The target was a SHOCT domain-containing protein from Lachnospiraceae, possibly just one domain of it: MRKDTMEALEKFQVRTFGNKKSIERVEGMLWDTEKVLFITPTNAVIHSVNTGKKEKLPGVAAVTNQRVIFSYKAAFTESTEMISLPEIRSVESTGNGLTGGTIRIHAMAKTLEILVTYKKETMQAIQNLIYKAIDDCRNAGNSSSGQRENNLEQIEKLHDFLKQGIITEEEFQAKKKQLLGL

The starting design was a 69-residue minibinder: QEPPSRRERAGARYYIESIRDDIREGLRKIRRAGGRNARRLLRQLRDDIRWALRELAKRHPNVVREALQ

Backbone model:
Amino acid sequence: MRKDTMEALEKFQVRTFGNKKSIERVEGMLWDTEKVLFITPTNAVIHSVNTGKKEKLPGVAAVTNQRVIFSYKAAFTESTEMISLPEIRSVESTGNGLTGGTIRIHAMAKTLEILVTYKKETMQAIQNLIYKAIDDCRNAGNSSSGQRENNLEQIEKLHDFLKQGIITEEEFQAKKKQLLGL
Amino acid sequence: QEPPSRRERAGARYYIESIRDDIREGLRKIRRAGGRNARRLLRQLRDDIRWALRELAKRHPNVVREALQ
Repeated sequence: MRKDTMEALEKFQVRTFGNKKSIERVEGMLWDTEKVLFITPTNAVIHSVNTGKKEKLPGVAAVTNQRVIFSYKAAFTESTEMISLPEIRSVESTGNGLTGGTIRIHAMAKTLEILVTYKKETMQAIQNLIYKAIDDCRNAGNSSSGQRENNLEQIEKLHDFLKQGIITEEEFQAKKKQLLGL
Repeated sequence: QEPPSRRERAGARYYIESIRDDIREGLRKIRRAGGRNARRLLRQLRDDIRWALRELAKRHPNVVREALQ
């Protein structure tokens, strides 16, 4: 398990027993420069805006310095949802002591609802962490020309991820445009 | 009460195997430890197993219900 993952788990006091395998699988999806900011095993509701369909799955949710990931794995089925931080339009936190807490992440094509422990300070910290990560991601995209040369190396690595099926074609094109300044 | 779907069974199986892997790791830690550390780690492992079984029942209620019949 990565050091940044362990620090994030400790910071938010997340119980991981019975989920270490699933957490490590999500770590295998991360880019070299990606850092885990928040991660938890949890149930999530994935709402497709285009179809109105909702799907509730048990899995692992992660917030990194580049995206939000939700991953569910079973013996013959795998479902992974990824939302690039710039795609996020808003983040809400709601809940009560009876039903638990919900962090709702709204993007253009989908809404991701993550169940969390109802503690007001913890939910606010997660919400603030996501907004800060969005701001940091947008500011990093305005980097200088020296960063442009590193971005070309990153584009080559993105292409390898696409070939390996780690990212989708849509994700590849979006990140490529970002790295090229287009 | 509805029987578990194929998808529910596969998800429960995957989660049960993940619990088993973490139990094995806990047992390895206890074996390496001695004295008070081994006793402390044993209590921690027991609490973790109890918690994980409750979580299994929340995530896969139909699978757990079928297994108890």

The site ran from a target loop bearing Arg15, Phe17, Gly18 and Asn19, through helical Lys20 and Lys21, to strands carrying Glu55, Pro58 and Tyr72. The binder met it with its first two helices. All structures here were computed, and every verdict on binding is a prediction from a modeled interface, not a measurement. Each round was compared with the reference, the best design up to that point.

Once p.Gly11Leu, p.Tyr14Phe and p.Asp48Glu were made in round one, the predicted grip was looser than that of the starting reference. In the first helix, Leu11 added packing on the target's Pro58 and Ala74. But Tyr14 had rested against the target's Lys21, Lys73 and Ala74, and Phe14 kept only Lys73, which may have offset that gain. Glu48, in the second helix, preserved the salt bridge to the target's Arg15.

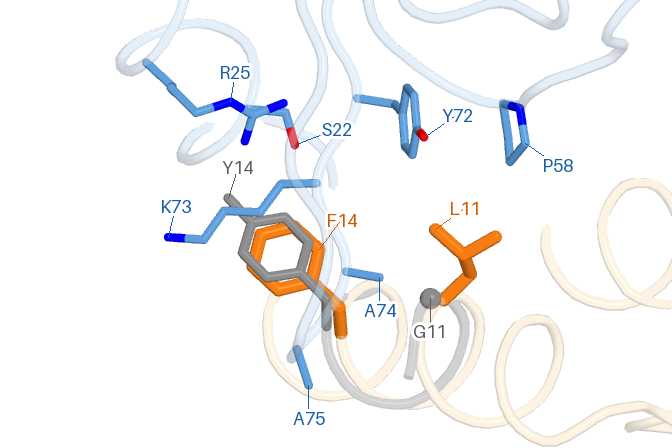
Here p.Tyr14Phe and p.Gly11Leu are shown with old side chains gray, new ones orange, and target residues, including Pro58, Lys73 and Ala74, blue. Each close-up shows one of several predicted models, with close polar atoms joined by dashes; only those that persist from model to model count as bonds in the text.

For predicted binding, round two's p.Ala10Glu, p.Tyr14Asp, p.Arg36Lys and p.Asp47Glu were harmful. Glu10 reached the target's Phe76, and Asp14 hydrogen-bonded to the backbone of its Ala75, but packing on its Lys21 and Lys73 vanished. A small carboxylate was presumably a poor substitute for a broad ring. Positions 36 and 47 made little or no contact either way.

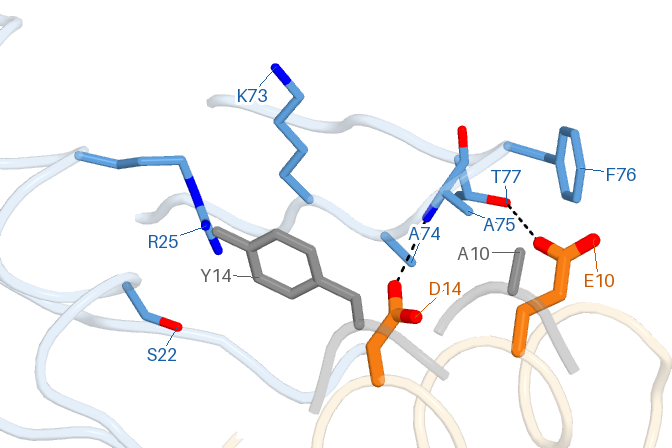
The substitutions p.Tyr14Asp and p.Ala10Glu appear beside the target's Lys73, Ala74, Ala75 and Phe76.

Carrying p.Ser18Asn, p.Ile19Val, p.Asp47Ser and p.His60Tyr, round three's design was predicted to bind more strongly, and it became the reference. Ser47, in the second helix, hydrogen-bonded to the target's Arg15, and Tyr60, in the following loop, lay against its Pro58; their predecessors had only grazed those partners. These gains may have outweighed losses in the first helix, where Asn18 gave up serine's hydrogen bond to the target's Gly18 and Val19 drew away from that glycine.

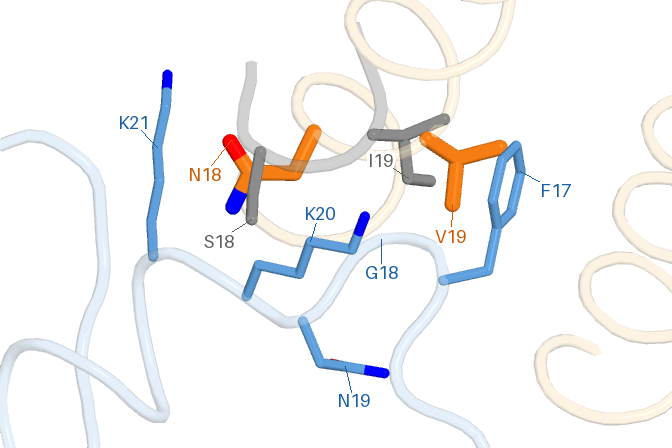
The target's Phe17 through Lys21 are drawn with p.Ser18Asn and p.Ile19Val.

Round four's variant, with p.Arg20Ala, p.Gly26Ser and p.Asn37Gln, was a weaker binder in the model. None of these positions had steadily touched the target, and Ser26 merely brushed its Phe17. Elsewhere the binder's Ala52 lost contact with that ring, but the substituted residues' own contacts did not explain the decline.

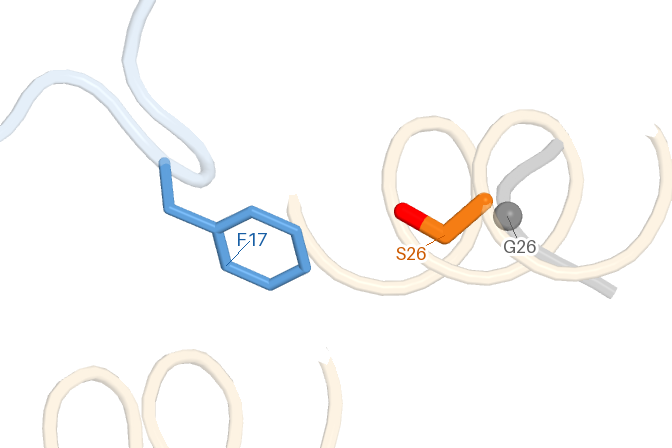
This view shows p.Gly26Ser near the target's Phe17.

With p.Arg7Leu, p.Glu8Arg and p.Asp22Asn in place in round five, the expected grip was far looser, and no reliable bound arrangement emerged. In the reference, the binder's Arg7 had formed a salt bridge with the target's Glu55, hydrogen-bonded to Ser79 and lain along Leu57 and Tyr72. Further along that helix, Asp22 had bonded to the backbone of the target's Gly18. Losing either charge could have mattered, while Glu8 had been peripheral.

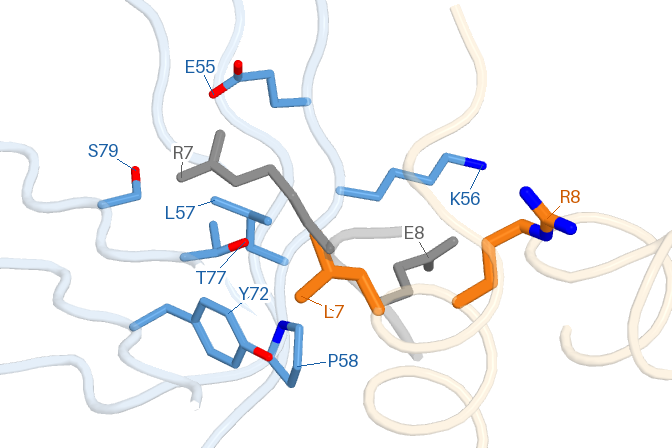
The target's Glu55, Leu57, Pro58 and Tyr72 accompany p.Arg7Leu and p.Glu8Arg.

In round six, p.Asp22Glu, p.Asn37Arg and p.Leu42Ala benefited predicted binding, and all three entered the reference. Where Asp22 had hydrogen-bonded to the target's backbone at Gly18, the longer Glu22 reached Gly18, Asn19 and Lys20. Backbone NH groups at the start of a helix suit a carboxylate well. That offered a plausible explanation, although Arg37 and Ala42, without steady target contacts, could have contributed indirectly.

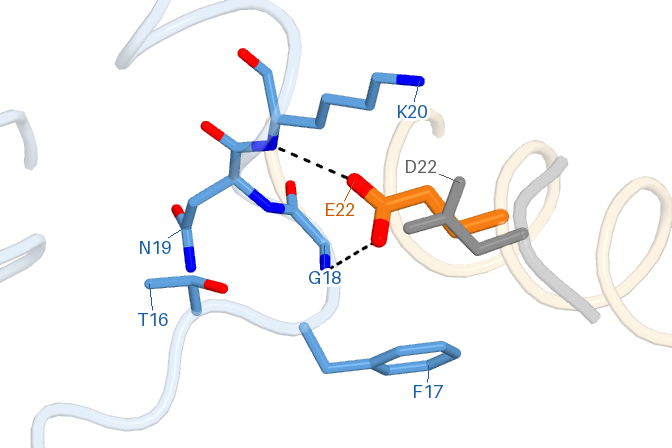
Here p.Asp22Glu faces the target's Phe17, Gly18, Asn19 and Lys20.

Bearing p.Glu8Ile, p.Glu22Leu and p.Asp48Met, round seven's design was probably a far weaker binder, and the model could not place it confidently. Glu8 had touched the target's Lys56 and Pro58. Leu22 could not accept glutamate's hydrogen bonds, and Met48 could not replace the salt bridge to the target's Arg15, so two likely polar anchors went at once.

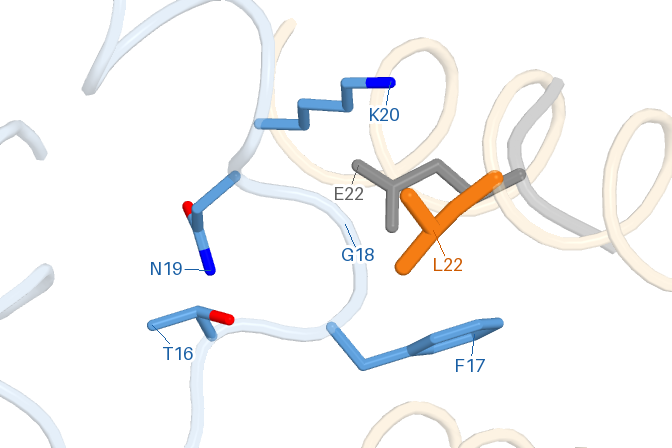
Laid onto the earlier design's pose, p.Glu22Leu is shown by the target's Phe17 through Lys20.

Round eight's combination of p.Arg7Tyr, p.Gly11Trp, p.Asn18Ser and p.Glu22Gln gave a far weaker predicted binder, again without a dependable pose. It removed the charges at binder positions 7 and 22, and put a bulky ring where Gly11 had sat close to the target's Pro58 and Tyr72. Asn18 had made only glancing contacts. Charge loss and crowding could not be told apart.

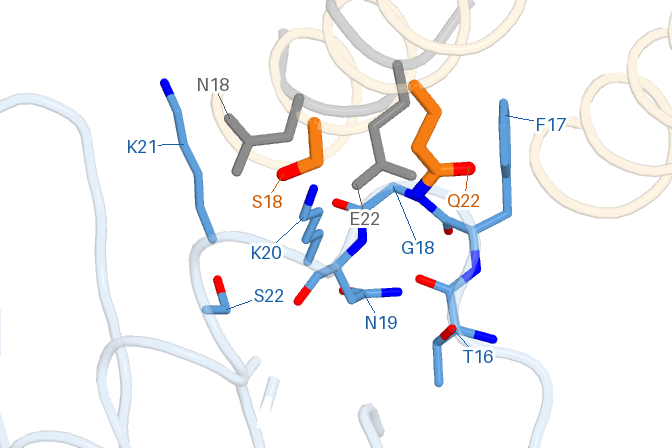
The substitutions p.Glu22Gln and p.Asn18Ser, overlaid on the earlier design's pose, lie near the target's Phe17 through Ser22.

Once round nine introduced p.Tyr15Phe, p.Asn18Asp, p.Glu22Asp and p.Trp51Tyr, the modeled grip was far looser. Yet Asp18 and Asp22 formed salt bridges with the target's Lys21 and Lys20, respectively, and Tyr51 added hydrogen bonds to its loop. Against that, Phe15 lost tyrosine's packing on the target's Asn19, and position 22 kept only its Gly18 backbone bond. The contacts did not readily account for so large a drop.

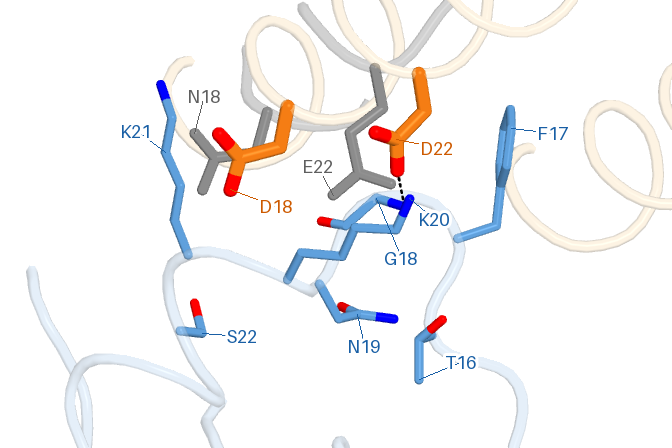
The target's Gly18, Lys20 and Lys21 are drawn with p.Glu22Asp and p.Asn18Asp.

For computed binding, round ten's p.Glu22Asp and p.Ala57Pro were beneficial, and this design became the reference. Asp22 gave up the bonds to the target's Asn19 and Lys20 but kept the one to Gly18, so glutamate's extra reach was apparently dispensable. Pro57 made no steady target contact. It may have reshaped the end of the second helix, along which Ser47 gained a bond to the target's Arg15 and Ile49 gained packing on its Phe17.

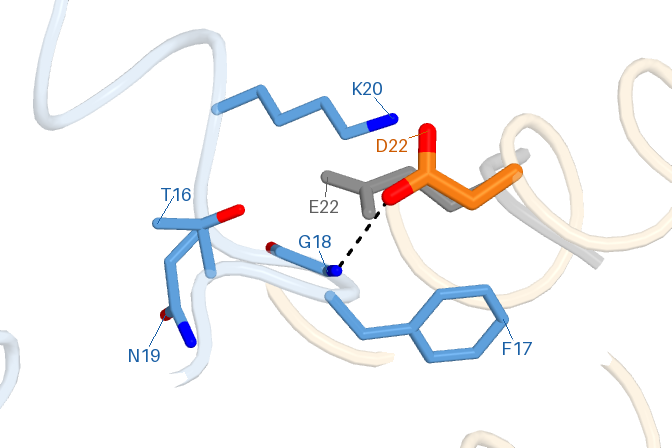
This close-up shows p.Glu22Asp with the target's Phe17, Gly18 and Lys20.

Carrying p.Arg7Gln, p.Tyr15Gln, p.Arg54Tyr and p.Lys58Pro, round eleven's design was likely a far weaker binder. Gln7 retained a backbone bond to the target's Tyr72 but lost arginine's salt bridge and packing. Gln15 traded ring packing for a hydrogen bond to the target's Asn19. Tyr54 removed a positive charge near the target's Arg15, evidently without making up for the rest, and Pro58 of the binder had no steady partner.

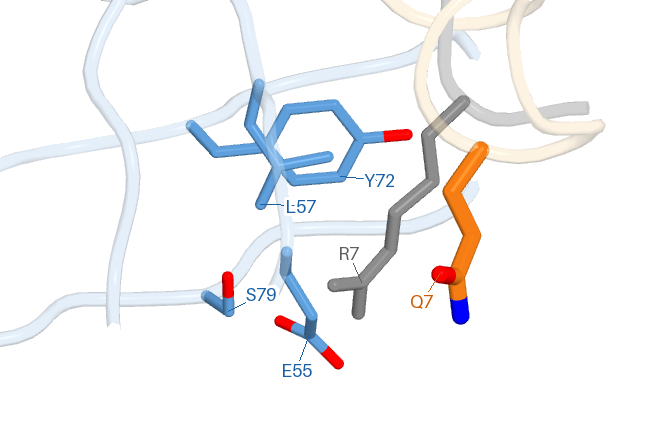
The target's Glu55, Leu57, Tyr72 and Ser79 are shown around p.Arg7Gln.

Round twelve's variant, with p.Asp22Tyr, p.Ile23Glu, p.Ile49Asp and p.Arg54Glu, was predicted to be far weaker and had no trustworthy placement. Ile23 and Ile49, one on each helix, had packed against the target's Phe17, and carboxylates would make poor neighbors for that nonpolar ring. The acid at position 22 was gone too, obscuring any benefit from reversing the charge near the target's Arg15.

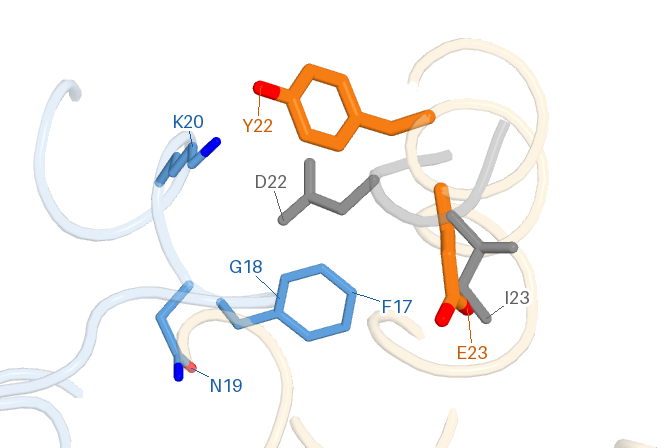
Laid onto the earlier design's pose, p.Asp22Tyr and p.Ile23Glu appear beside the target's Phe17 through Lys20.

After p.Arg7Ser, p.Leu45Phe and p.Asp48Asn in round thirteen, the predicted grip was looser. Ser7 kept only the backbone bond to the target's Tyr72. Phe45, though larger than leucine, lost contact with the target's Phe17, and Asn48 offered its Arg15 a hydrogen bond in place of a salt bridge. Each loss could have contributed.

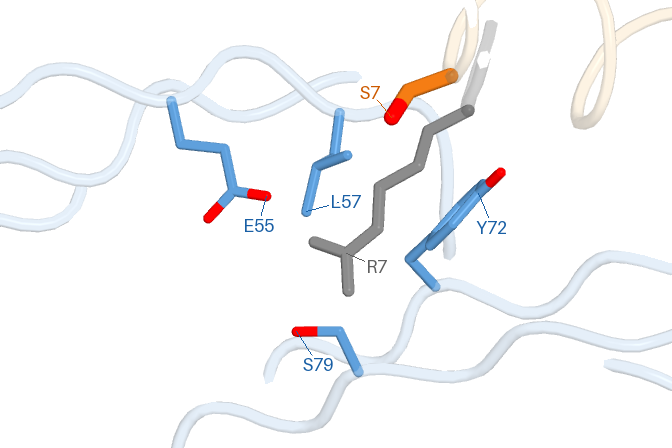
Here p.Arg7Ser is drawn with the target's Glu55, Leu57 and Tyr72.

In round fourteen, p.Arg7Val, p.Tyr15Thr and p.Tyr60Ile did great harm to modeled binding. Val7 still packed on the target's Leu57 and Tyr72 but could not pair with its Glu55. Thr15 scarcely reached the target's Gly18 and Asn19, and Ile60 left its Pro58. The branched side chains seemed unable to cover what the tyrosine rings had.

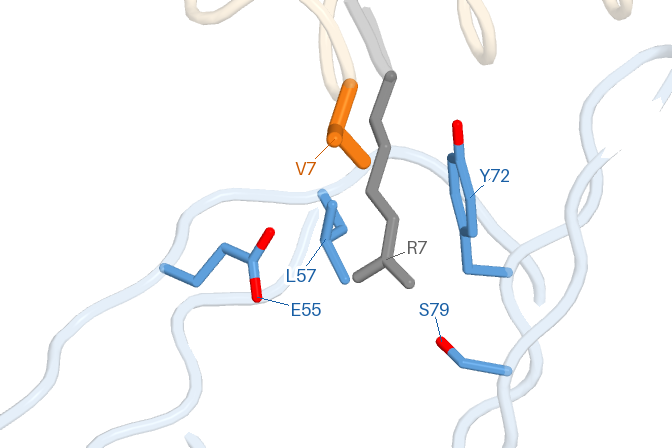
The substitution p.Arg7Val appears near the target's Glu55, Leu57 and Tyr72.

With p.Glu55Gln, p.Pro57Ala and p.Lys58Asp, round fifteen's design was probably a far weaker binder. These residues, late in the second helix, hardly touched the target before or after. The binder's Tyr14, Tyr15 and Arg59 each lost some packing, however, with Arg59 finding other partners. This suggested an indirect shift, consistent with a role for Pro57 without isolating one.

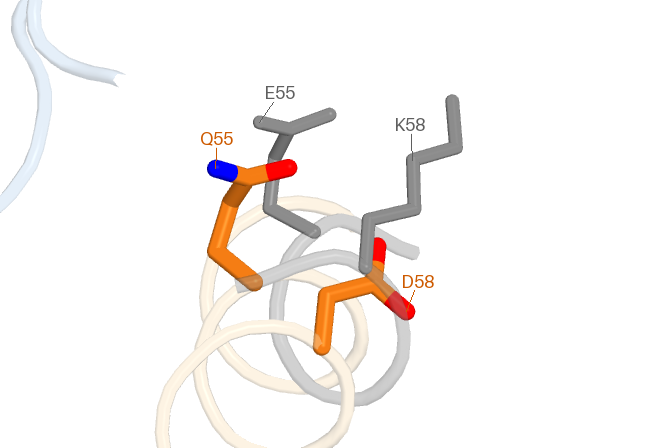
The substitutions p.Lys58Asp and p.Glu55Gln are shown with no target residue close enough to draw.

Round sixteen's p.Asp48Tyr and p.Pro61Thr variant was a far weaker binder by prediction, with no convincing bound pose. Asp48 had paired with the target's Arg15 while touching its Phe17; tyrosine lacked the charge and may have crowded that spot. Pro61, in the third helix, had only skimmed the target's Asn43, though a structural role remained possible.

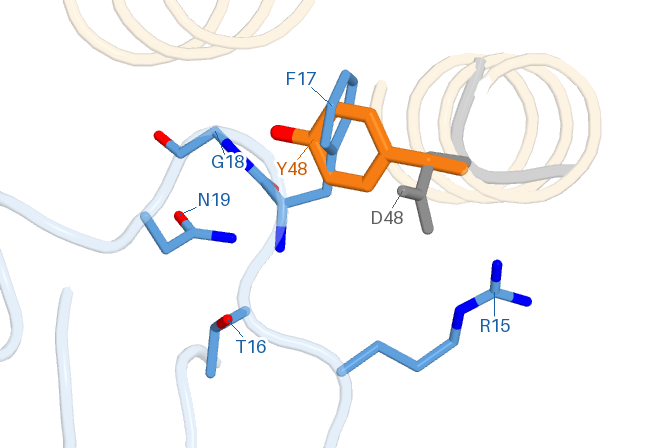
Overlaid on the earlier design's pose, p.Asp48Tyr is shown by the target's Arg15 and Phe17.

Once p.Ala10Glu, p.Tyr14Asp and p.Ser47Glu were made in round seventeen, the expected grip was far looser. Glu10 bonded to the backbone of the target's Ala75, and Asp14 formed salt bridges with its Arg25 and Lys73. But tyrosine's packing across Lys73 to Ala75 disappeared, as did Ser47's side-chain bond to the target's Arg15. New ion pairs apparently did not compensate.

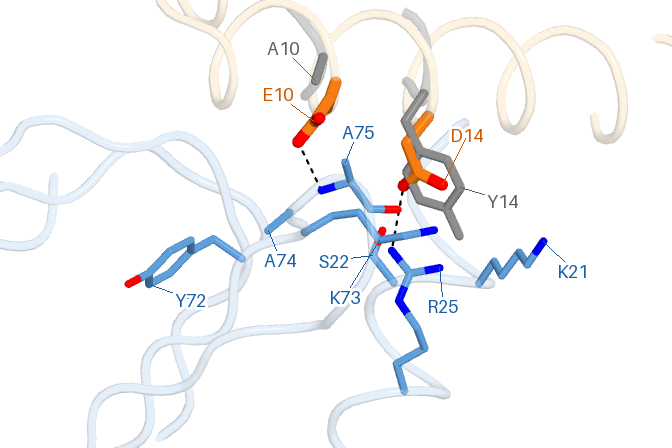
The target's Arg25, Lys73, Ala74 and Ala75 are drawn with p.Tyr14Asp and p.Ala10Glu.

The best design overall was therefore round ten's: QEPPSRRERAGARYYIENVRDDIREGLRKIRRAGGRRARRLARQLRSDIRWALRELPKRYPNVVREALQ

It carried p.Ser18Asn, p.Ile19Val, p.Asn37Arg, p.Leu42Ala, p.Asp47Ser, p.Ala57Pro and p.His60Tyr, with position 22 back at aspartate. It was predicted to bind far better than the start, with a confidently modeled interface.

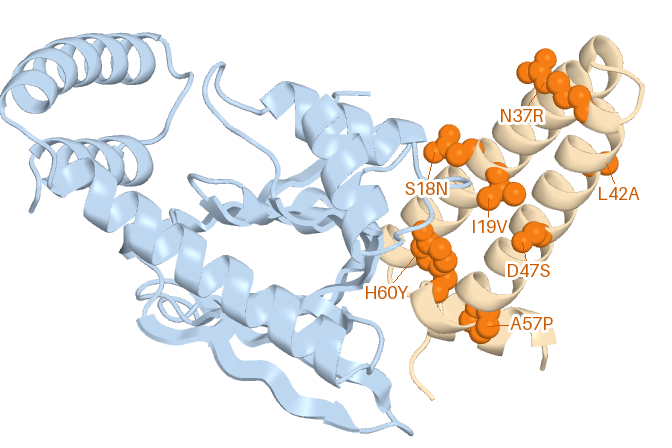
The whole final complex shows the target in pale blue, the binder in pale orange, and side chains differing from the start as orange spheres.

Because substitutions always came in groups, the lessons for single positions remained inferences. The predictions favored enclosing the target's Phe17 with the binder's nonpolar Ile23, Leu45, Ile49, Trp51 and Ala52. They favored three charged binder anchors: Arg7 for the target's Glu55, aspartate or glutamate at 22 for the backbone around its Gly18, and Asp48 for its Arg15, supported by Ser47. They also favored tyrosines at binder positions 14, 15 and 60, covering the target's Lys73 to Ala75, Gly18 and Asn19, and Pro58, respectively. Nearby, the binder's Pro57 was worth keeping, as was Arg59, which met the target's Pro41 to Asn43. What the predictions argued against was neutralizing the anchors, replacing the nonpolar residues around the target's Phe17 with acids, enlarging the binder's Gly11, or trading aromatic packing for extra polar contacts.